User: I have a target and a starting binder, and I want to learn what makes the binder better. The target is a phosphoesterase from Geobacteraceae, and this sequence may be only one domain of it. The binder is a 69-residue minibinder.
Target: MNILVLSDTHGNYPLAIKALDAAGPVDHIVHLGDGLDDAVIIEDISGLPTTKVVGNCDFSSSAVKDAIISLAGQSIFITHGHRYSVKSGLDGLYRKALDGGASVVLFGHTHLPLIENVHEVLFINPGCLSQSCQTTTYAMLSIICGKVTARIVPVA
Starting binder: RRPPEPERFRSRSRRLFDFLRSNPEDILAFFAEIERIFNRYGPRVRERFRERNPEAYELYLRFREARLQ

Structure prediction before any mutation:
């Protein structure tokens, strides 16, 4: 299973579309917030299952803020991260992952790409696709035979 | 099947239409990206895009028509 992970698009859906094209065939899209309207456009263009969470700049009161989802047998905690002090570290996210039984955490908000293992929990931040970011990136998450791998991909 | 609310549907379609109009040098690359995505995921995806984004789909059709000459 191949998963496209985007975050912090802030209205830059043309670059999000470019990322979707460049990613090749994927099975699922995750948008981690601060651009829910961009996520809807990508969902419409691809027809793919698209999981979305609310960021601090999104206005939807009915959208999901956090979720634990199951993809290819992996329990994944999904959040924008702004309510967990992620600019100060991963401790809040780690506690939530343990409490929810998640082995993978997808988060955004910092605009900085990250792949890090902390005590058997894999943390992934895809970075930013906003026009204001100096480096624009997305993440590819692969789940094959119960093994999770991830990579950060720049978008030109 | 249910159409989105007219204003919300127009707003998304209008945002995409306004982008395409304001970036004419990128229009060919943008539609080539969209066309690859449509071909990758099948014809029902194109139909859903048309229903939700009618003005942008009309521009996409003009791009396809010009390429088929």
């Amino acid at each position: 299973m191949n998963i496209l992970v985007l975050s912090d698009t802030h209205g830059n859906y043309p670059l999000a579309i470019k990322a979707l094209d460049a990613a090749g065939p994927v099975d699922h899209i995750v948008h981690l917030g601060d651009g829910l309207d961009d996520a809807v456009i990508i969902e419409d263009i691809s027809g793919l299952p698209t999981t979305k969470v609310v960021g601090n700049c999104d206005f939807s009161s009915s959208a999901v803020k956090d979720a634990i989802i199951s993809l290819a047998g992996q329990s994944i905690f999904i959040t924008h991260g702004h309510r967990y002090s992620v600019k100060s570290g991963l401790d809040g996210l780690y506690r939530k992952a343990l409490d929810g039984g998640a082995s993978v955490v997808l988060f955004g908000h910092t605009h900085l790409p990250l792949i890090e293992n902390v005590h058997e929990v894999l943390f992934i931040n895809p970075g930013c696709l906003s026009q204001s970011c100096q480096t624009t990136t997305y993440a590819m998450l692969s789940i094959i035979c119960g093994k999770v791998t991830a990579r950060i991909v720049p978008v030109a | 099947r249910r159409p989105p609310e007219p204003e919300r549907f127009r707003s998304r379609s209008r945002r995409l239409f306004d982008f395409l109009r304001s970036n004419p040098e990128d229009i060919l690359a943008f539609f080539a990206e969209i066309e690859r995505i449509f071909n990758r995921y099948g014809p029902r995806v194109r139909e859903r895009f048309r229903e939700r984004n009618p003005e942008a789909y009309e521009l996409y059709l003009r791009f396809r028509e010009a390429r088929l000459q």
How does the starting design sit?

Advisor: First, a caution: the structures and the binding effects discussed here are all computed, and nothing has been measured. In the model, three binder helices cover a patch of the target with a greasy middle and an acidic rim. From helix 1, binder Arg15 pairs with target Asp37 and Asp38, while Leu16 and Phe19 rest on target Tyr13 and Pro14. On helix 2, Phe30, Ile37 and Phe38 cover target Pro14, Ile17, Leu20 and Ile45. Arg36 and Arg40 pair with target Asp21, and Tyr41 hydrogen-bonds to the backbone of target Gly24 and Val26. From helix 3, Phe49 lies against target Ile45 and Arg52 pairs with target Asp44.

User: Take helix 2 first. What does replacing Arg36 to Tyr do, opposite target Asp21?

Advisor: This candidate is computed to be strongly unfavorable, so the working design keeps Arg36. The arginine forms a salt bridge with target Asp21. With tyrosine, the model no longer finds a placement it trusts. A likely reason is that tyrosine is neutral and cannot replace the charge pairing.

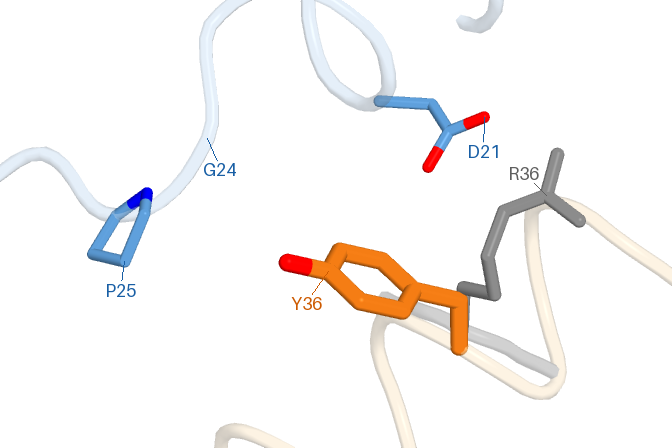
Arg36 to Tyr, laid onto the earlier design's pose, with the old side chain in gray, the new one in orange and target Asp21, Gly24 and Pro25 in blue. Here and below, any dashes link polar atoms that lie close in one sampled model; the discussion ignores those that don't recur across predictions.

User: One turn further along the same face is Ile37. What about Ile37 to Val, a loss of one carbon?

Advisor: It is predicted to diminish binding greatly, and Ile37 stays. The isoleucine touches target Leu20, Asp21, Ile45 and Ser46, in the middle of the interface. The valine version has no dependable pose. Valine is smaller, so it probably fills this greasy spot less well, though the size of the predicted drop is more than the contacts alone explain.

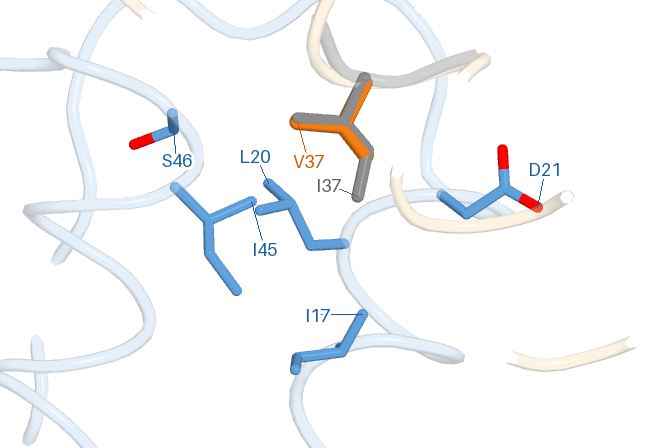
Ile37 to Val, with target Ile17, Leu20, Asp21, Ile45 and Ser46.

User: Next, three replacements together, one per helix: Arg15 to Ile, Arg40 to Thr and Phe49 to Lys.

Advisor: Together they are predicted to be very harmful, and none is carried forward. Before the change, Arg15 pairs with target Asp37 and Asp38. Arg40 pairs with target Asp21 and hydrogen-bonds to the backbone of Leu20 and Asp21, and Phe49 covers target Asp44 and Ile45. The modelled binder loses its reliable placement. Two positive charges and an aromatic ring disappear from the interface, which may be the cause, but the candidate cannot show which loss matters most.

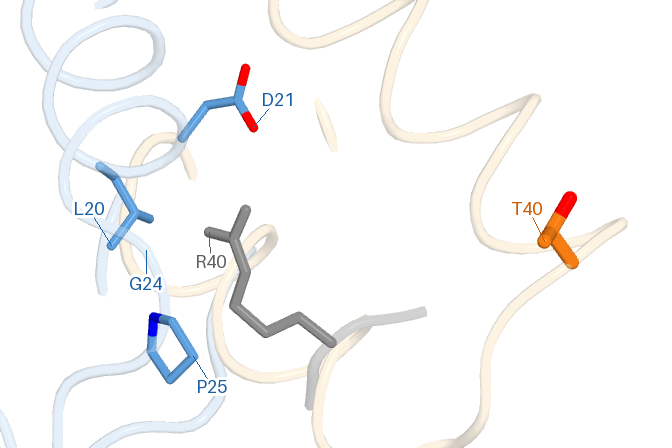
Arg40 to Thr, laid onto the earlier design's pose, with target Leu20, Asp21, Gly24 and Pro25.

User: Position 15 again, now with two others: Arg15 to Met on helix 1, Ala29 to Glu at the start of helix 2, and Asn53 to Tyr in the loop after helix 3.

Advisor: This set is predicted to boost binding by a large margin, and it becomes the working design. Met15 gives up the salt bridges but still lies on target Tyr13, and its backbone hydrogen bond there remains. Arg12 now pairs with target Asp37. Ala29 had no steady contact, whereas Glu29 pairs with target Lys18. Asn53 had only a glancing contact with target Asp44, whereas Tyr53 covers Ile41 and Asp44 and hydrogen-bonds to Asp44. The new charge pair and aromatic contact plausibly help, but the three replacements are not separated.

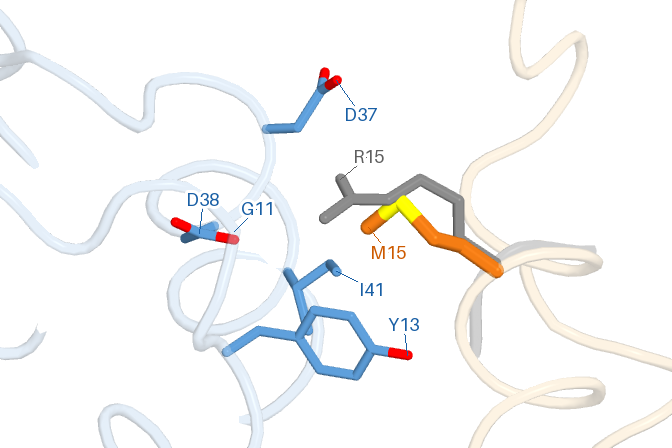
Arg15 to Met, with target Gly11, Tyr13, Asp37, Asp38 and Ile41.

User: From that design, four replacements: Arg12 to Lys, Arg40 to Glu, Arg52 to Glu and Tyr53 to Phe.

Advisor: The combination is computed to be strongly unfavorable, and the working design is unchanged. Arg12 was paired with target Asp37, Arg40 with Asp21 and Arg52 with Asp44, while Tyr53 hydrogen-bonded to Asp44. No trustworthy pose survives. The two glutamates would place negative charge beside target aspartates, and that repulsion is a probable contributor. The lysine and phenylalanine cannot be judged from this set.

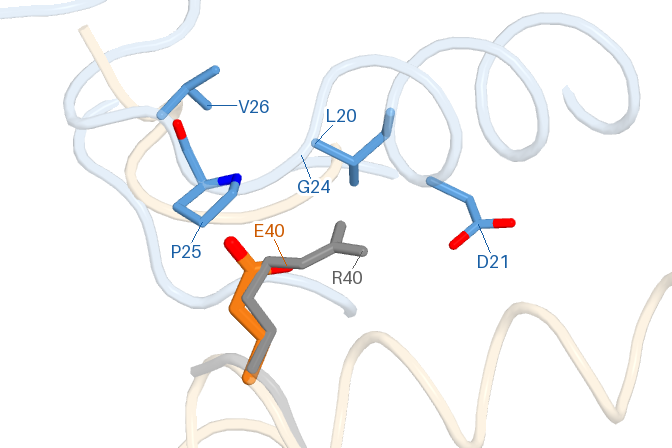
Arg40 to Glu, laid onto the earlier design's pose, with target Leu20, Asp21, Gly24, Pro25 and Val26.

User: What about the greasy positions? Leu16 to Lys, Ile34 to Asn and Phe38 to Met, all at once.

Advisor: They are predicted to be very harmful as a group, so all three original residues stay. Leu16 rests on target Tyr13, Ile34 on Ile17 and Ile45, and Phe38 on Ile45. After the change the model cannot place the binder with confidence. Putting a charged and a polar side chain against a greasy surface is the likeliest problem, although the share of each replacement is unknown.

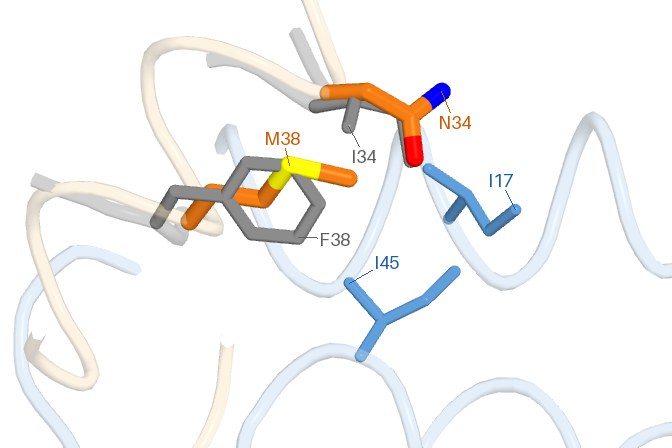
Ile34 to Asn and Phe38 to Met, laid onto the earlier design's pose, with target Ile17 and Ile45.

User: Gentler swaps, then: Leu16 to Ile, Phe38 to Leu and Arg40 to Gln.

Advisor: Even these are predicted to diminish binding strongly, and the working design does not take them up. Again no pose can be relied on. Gln40 is polar but uncharged, so it cannot keep the salt bridge to target Asp21, and Leu38 lacks the aromatic ring that lay on target Ile45. Either could contribute, and the set does not tell them apart.

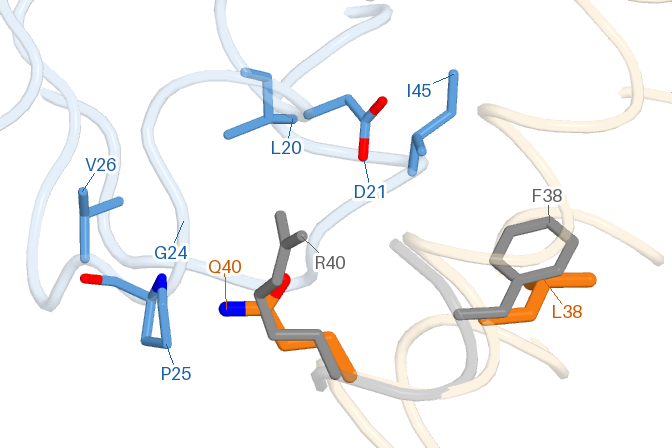
Arg40 to Gln and Phe38 to Leu, laid onto the earlier design's pose, with target Leu20, Asp21, Gly24, Pro25, Val26 and Ile45.

User: Glu33 sits on helix 2 between target Lys18 and Asp21. What if it alone goes to His?

Advisor: The replacement is predicted to be harmless, with about the same result, and the working design keeps Glu33. The glutamate pairs with target Lys18, but its negative charge also lies near Asp21. His33 still touches both residues, giving up the salt bridge and gaining a hydrogen bond to Asp21. The gain and the loss may roughly cancel.

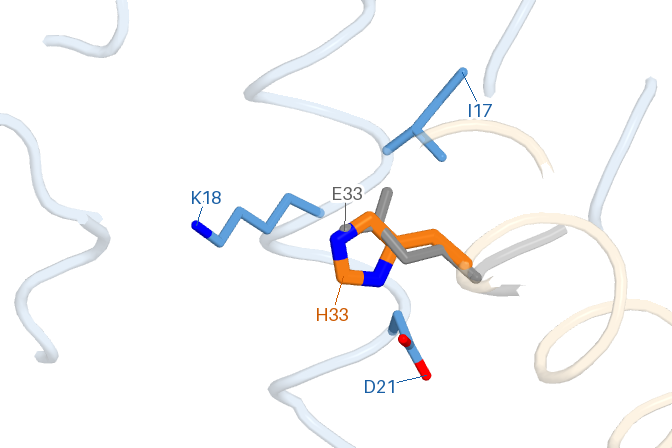
Glu33 to His, with target Ile17, Lys18 and Asp21.

User: Now a mixed set: Arg2 to Leu near the chain start, Phe19 to Ile on helix 1, and Arg36 to Pro in the middle of helix 2.

Advisor: As a set, they are computed to be strongly unfavorable, and nothing is carried forward. Position 2 has no steady target contact either way. Ile19 keeps target Tyr13 but loses Pro14, and Pro36 loses the salt bridge to Asp21. The backbone hydrogen bonds from positions 15 and 16 to target Tyr13 go too. Proline tends to break helices, so it is a strong suspect, though not an isolated one.

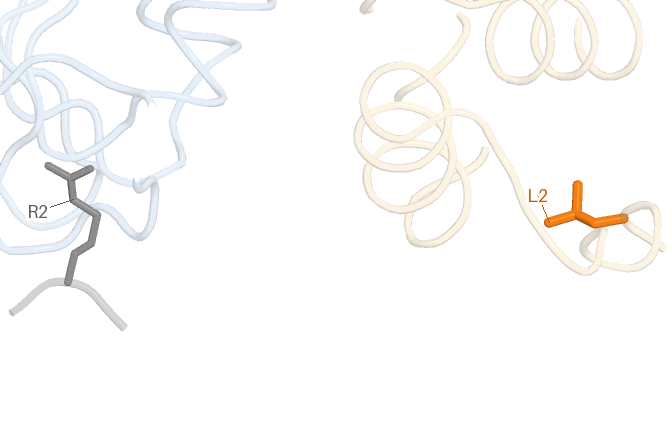
Arg2 to Leu, with the old binder laid onto the new pose and no target residue close enough to be drawn.

User: Leu16 has only been changed in company so far. What does Leu16 to Met do by itself?

Advisor: This one is predicted to be helpful, a plain gain, and Met16 joins the working design. The methionine still lies on target Tyr13, although the backbone hydrogen bond from position 16 is gone. Nearby, Phe30 now also touches target Pro14. These small shifts do not fully account for the predicted improvement.

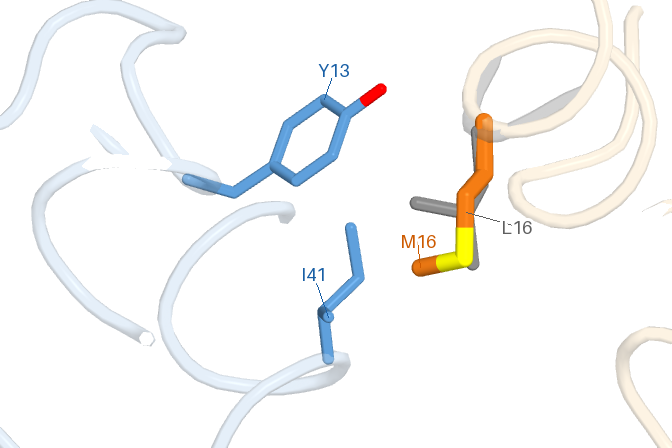
Leu16 to Met, with target Tyr13 and Ile41.

User: Four more together: Arg2 to Gln, Phe38 to Tyr, Arg48 to Lys and Phe49 to Met.

Advisor: The four are predicted to be very harmful together, and the working design stays as it is. Arg2 had been touching target Phe59, Phe38 and Phe49 target Ile45, and Arg48 target Asp44. The new version settles into no dependable pose. Adding a polar hydroxyl at 38 and removing the ring at 49 may both disturb the contact with Ile45, but nothing here isolates either.

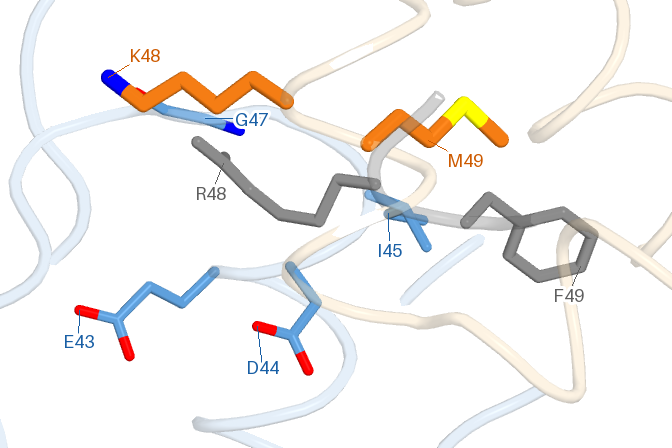
Arg48 to Lys and Phe49 to Met, laid onto the earlier design's pose, with target Glu43, Asp44, Ile45 and Gly47.

User: How about Glu5 to Gly in the opening loop, with Glu29 to Thr and Ile34 to Tyr on helix 2?

Advisor: Binding is predicted to diminish greatly, so Glu5, Glu29 and Ile34 remain. Position 5 has no steady target contact before or after. Thr29 has no charge to pair with target Lys18, and Tyr34 keeps Ile45 but loses Ile17. Arg40 also loses its hydrogen bond to the backbone of target Leu20. The lost charge pairing is one plausible cause among several.

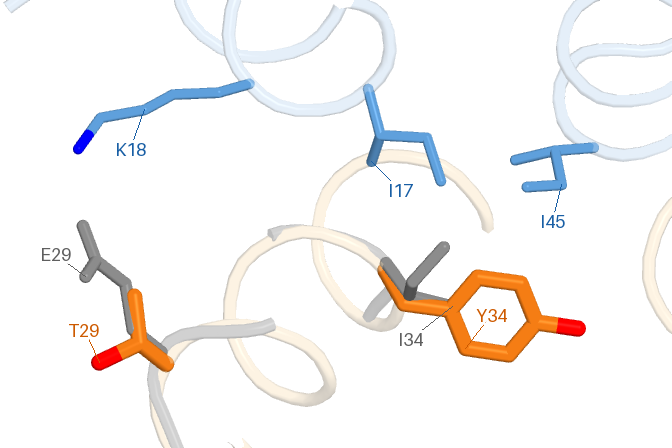
Ile34 to Tyr and Glu29 to Thr, with target Ile17, Lys18 and Ile45.

User: Arg40 keeps turning up in groups. What about Arg40 to Asn alone?

Advisor: Alone, it is computed to be strongly unfavorable, and Arg40 stays. The arginine pairs with target Asp21, hydrogen-bonds to the backbone of Leu20 and Asp21, and covers Gly24 and Pro25. Asn40 holds none of these steadily. Asparagine is shorter and uncharged, which probably explains the loss, and here no other replacement clouds the reading.

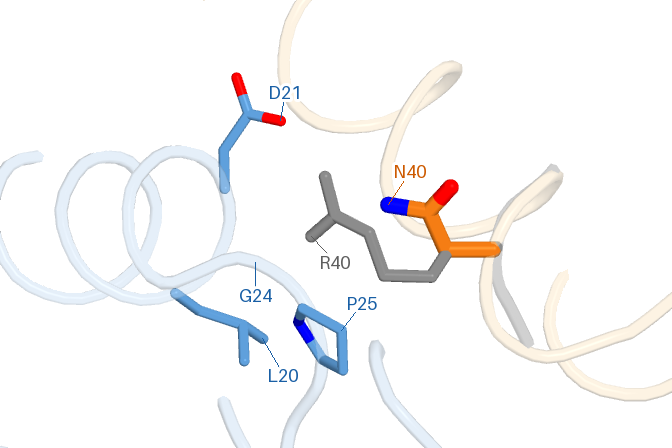
Arg40 to Asn, with target Leu20, Asp21, Gly24 and Pro25.

User: Back to position 16 on helix 1: Met16 to His, by itself?

Advisor: It is predicted to be very harmful, and Met16 is kept. The histidine makes only slight contact with target Tyr13, and the whole binder shifts in the model. Arg12 no longer lies against target Asp37 and Val40, while Arg48 gains a salt bridge with Asp44. Histidine is more polar than methionine, which may suit this spot poorly.

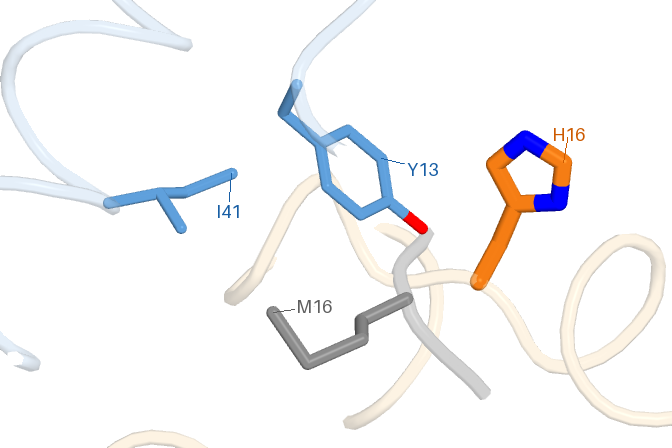
Met16 to His, with target Tyr13 and Ile41.

User: And Arg48 to Gln on helix 3, beside target Asp44?

Advisor: That replacement is predicted to be harmless, leaving binding about level, and the working design keeps Arg48. Gln48 hydrogen-bonds to the backbone of target Asp44, where the arginine only lay against it. Elsewhere, Phe19 loses target Tyr13, Val45 loses Ile45 and Arg52 no longer lies against Asp44. The new polar contact may offset those small losses.

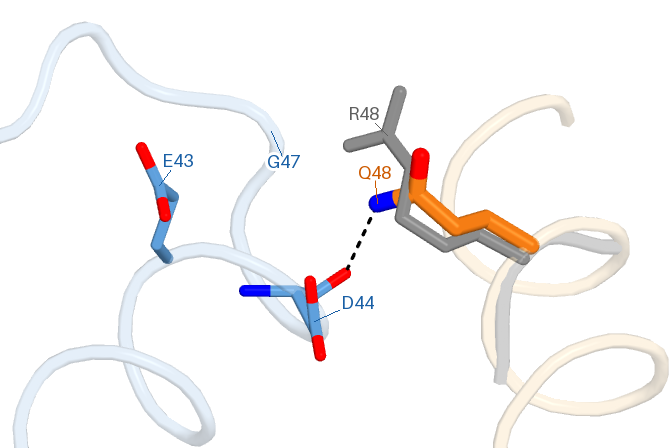
Arg48 to Gln, with target Glu43, Asp44 and Gly47.

User: Now Glu33 to His returns with company: Phe19 to Tyr, Asn39 to Glu and Arg52 to Lys.

Advisor: The group is predicted to boost binding, a plain step up, and it becomes the working design. Tyr19 keeps target Pro14 but loses Tyr13. His33 swaps the salt bridge to target Lys18 for a hydrogen bond to Asp21. Glu39 touches nothing on the target steadily, and Lys52 preserves the charge pairing with Asp44. Removing a negative charge near Asp21 may help, but that replacement alone was neutral in an earlier background, so the gain cannot be assigned.

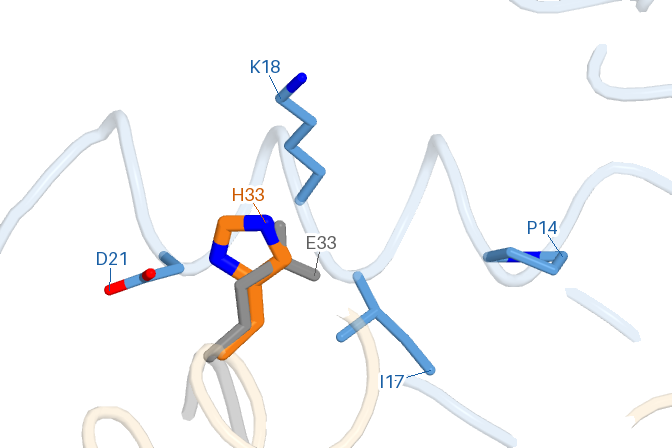
Glu33 to His, with target Pro14, Ile17, Lys18 and Asp21.

User: Phe31 is on helix 2 but has no steady target contact. Does Phe31 to Leu matter?

Advisor: Yes, it is predicted to be harmful, a plain loss, and Phe31 stays. Leu31 does not reach the target either. Its neighbors shift instead: Ile34 gains target Ile45 while Phe38 loses it. Leucine is smaller and not aromatic, so it may alter how the binder supports its contact face, but the contacts do not settle this.

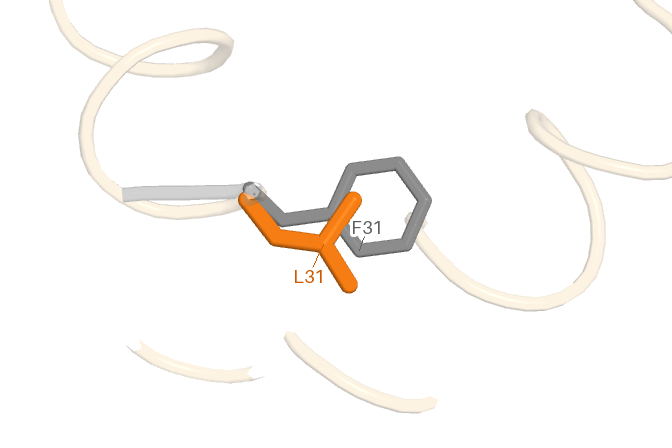
Phe31 to Leu, with no target residue close enough to be drawn.

User: One more set: Phe30 to Ile, His33 to Tyr, Tyr41 to Gln and Tyr53 to Trp.

Advisor: The set is computed to be strongly unfavorable, and the working design stands. Ile30 keeps target Pro14 but loses Tyr13 and Ile17. Tyr33 touches Ile17, Lys18 and Asp21 without the hydrogen bond to Asp21. Gln41 trades its hydrogen bonds to the backbone of target Gly24 and Val26 for one to Ser46, while Trp53 keeps its contacts with Ile41 and Asp44. The lost aromatic and polar contacts may combine, with no single culprit shown.

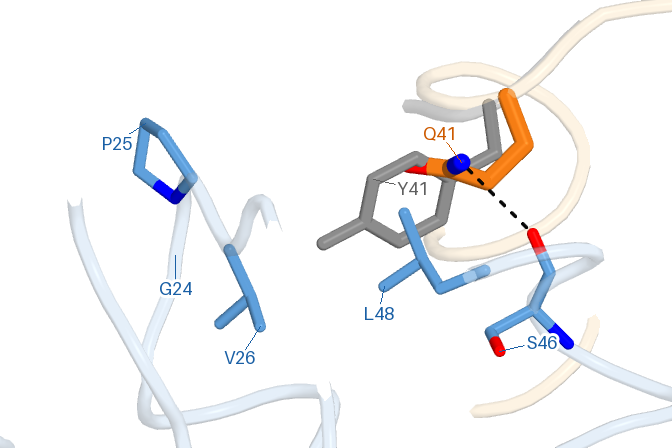
Tyr41 to Gln, with target Gly24, Pro25, Val26, Ser46 and Leu48.

User: So which design comes out best, and what does this target want from a binder?

Advisor: The best is the version that took up Tyr19, His33, Glu39 and Lys52, on top of Met15, Met16, Glu29 and Tyr53. It is predicted to bind far better than the start.
Final binder: RRPPEPERFRSRSRMMFDYLRSNPEDILEFFAHIERIFERYGPRVRERFREKYPEAYELYLRFREARLQ

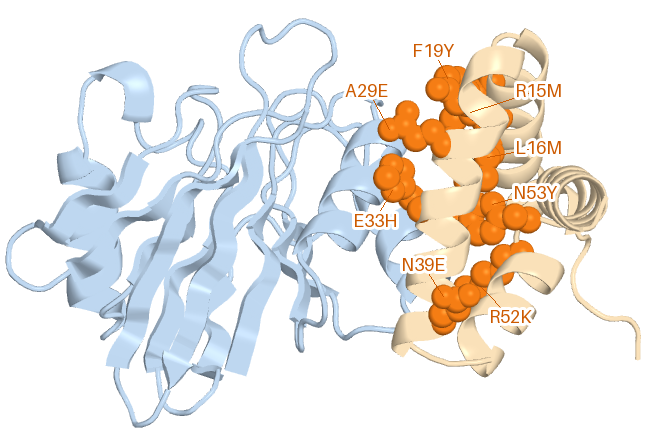
The whole final complex, with the target in pale blue, the binder in pale orange and the side chains that differ from the start as orange spheres.

The predictions favor positive charge facing the target's aspartates. Arg40 and Arg36 opposite Asp21 are the clearest cases, since Asn at 40 and Tyr at 36 each fail alone. At 52, opposite Asp44, both arginine and lysine appear in favored designs, while glutamate appears only in a failed group. Arg12 is best left to pair with Asp37. Position 48 is looser, since glutamine does as well as arginine.

The greasy middle wants a close fit. Ile37 does not tolerate even valine, and position 16 prefers methionine to leucine, with histidine poor. Phe30, Ile34, Phe38 and Phe49 are worth keeping, though their alternatives were tried only in groups. Phe31 deserves care despite lacking target contact.

At the edges, Glu29 opposite Lys18 and Tyr53 beside Ile41 and Asp44 look useful, but they arrived together with Met15. Position 33 accepts glutamate or histidine. Tyr41 is best kept for its hydrogen bonds to the target's backbone, again with only grouped evidence. Above all, the predictions advise against acids facing Asp21 or Asp44, proline within helix 2, and polar side chains over the greasy center.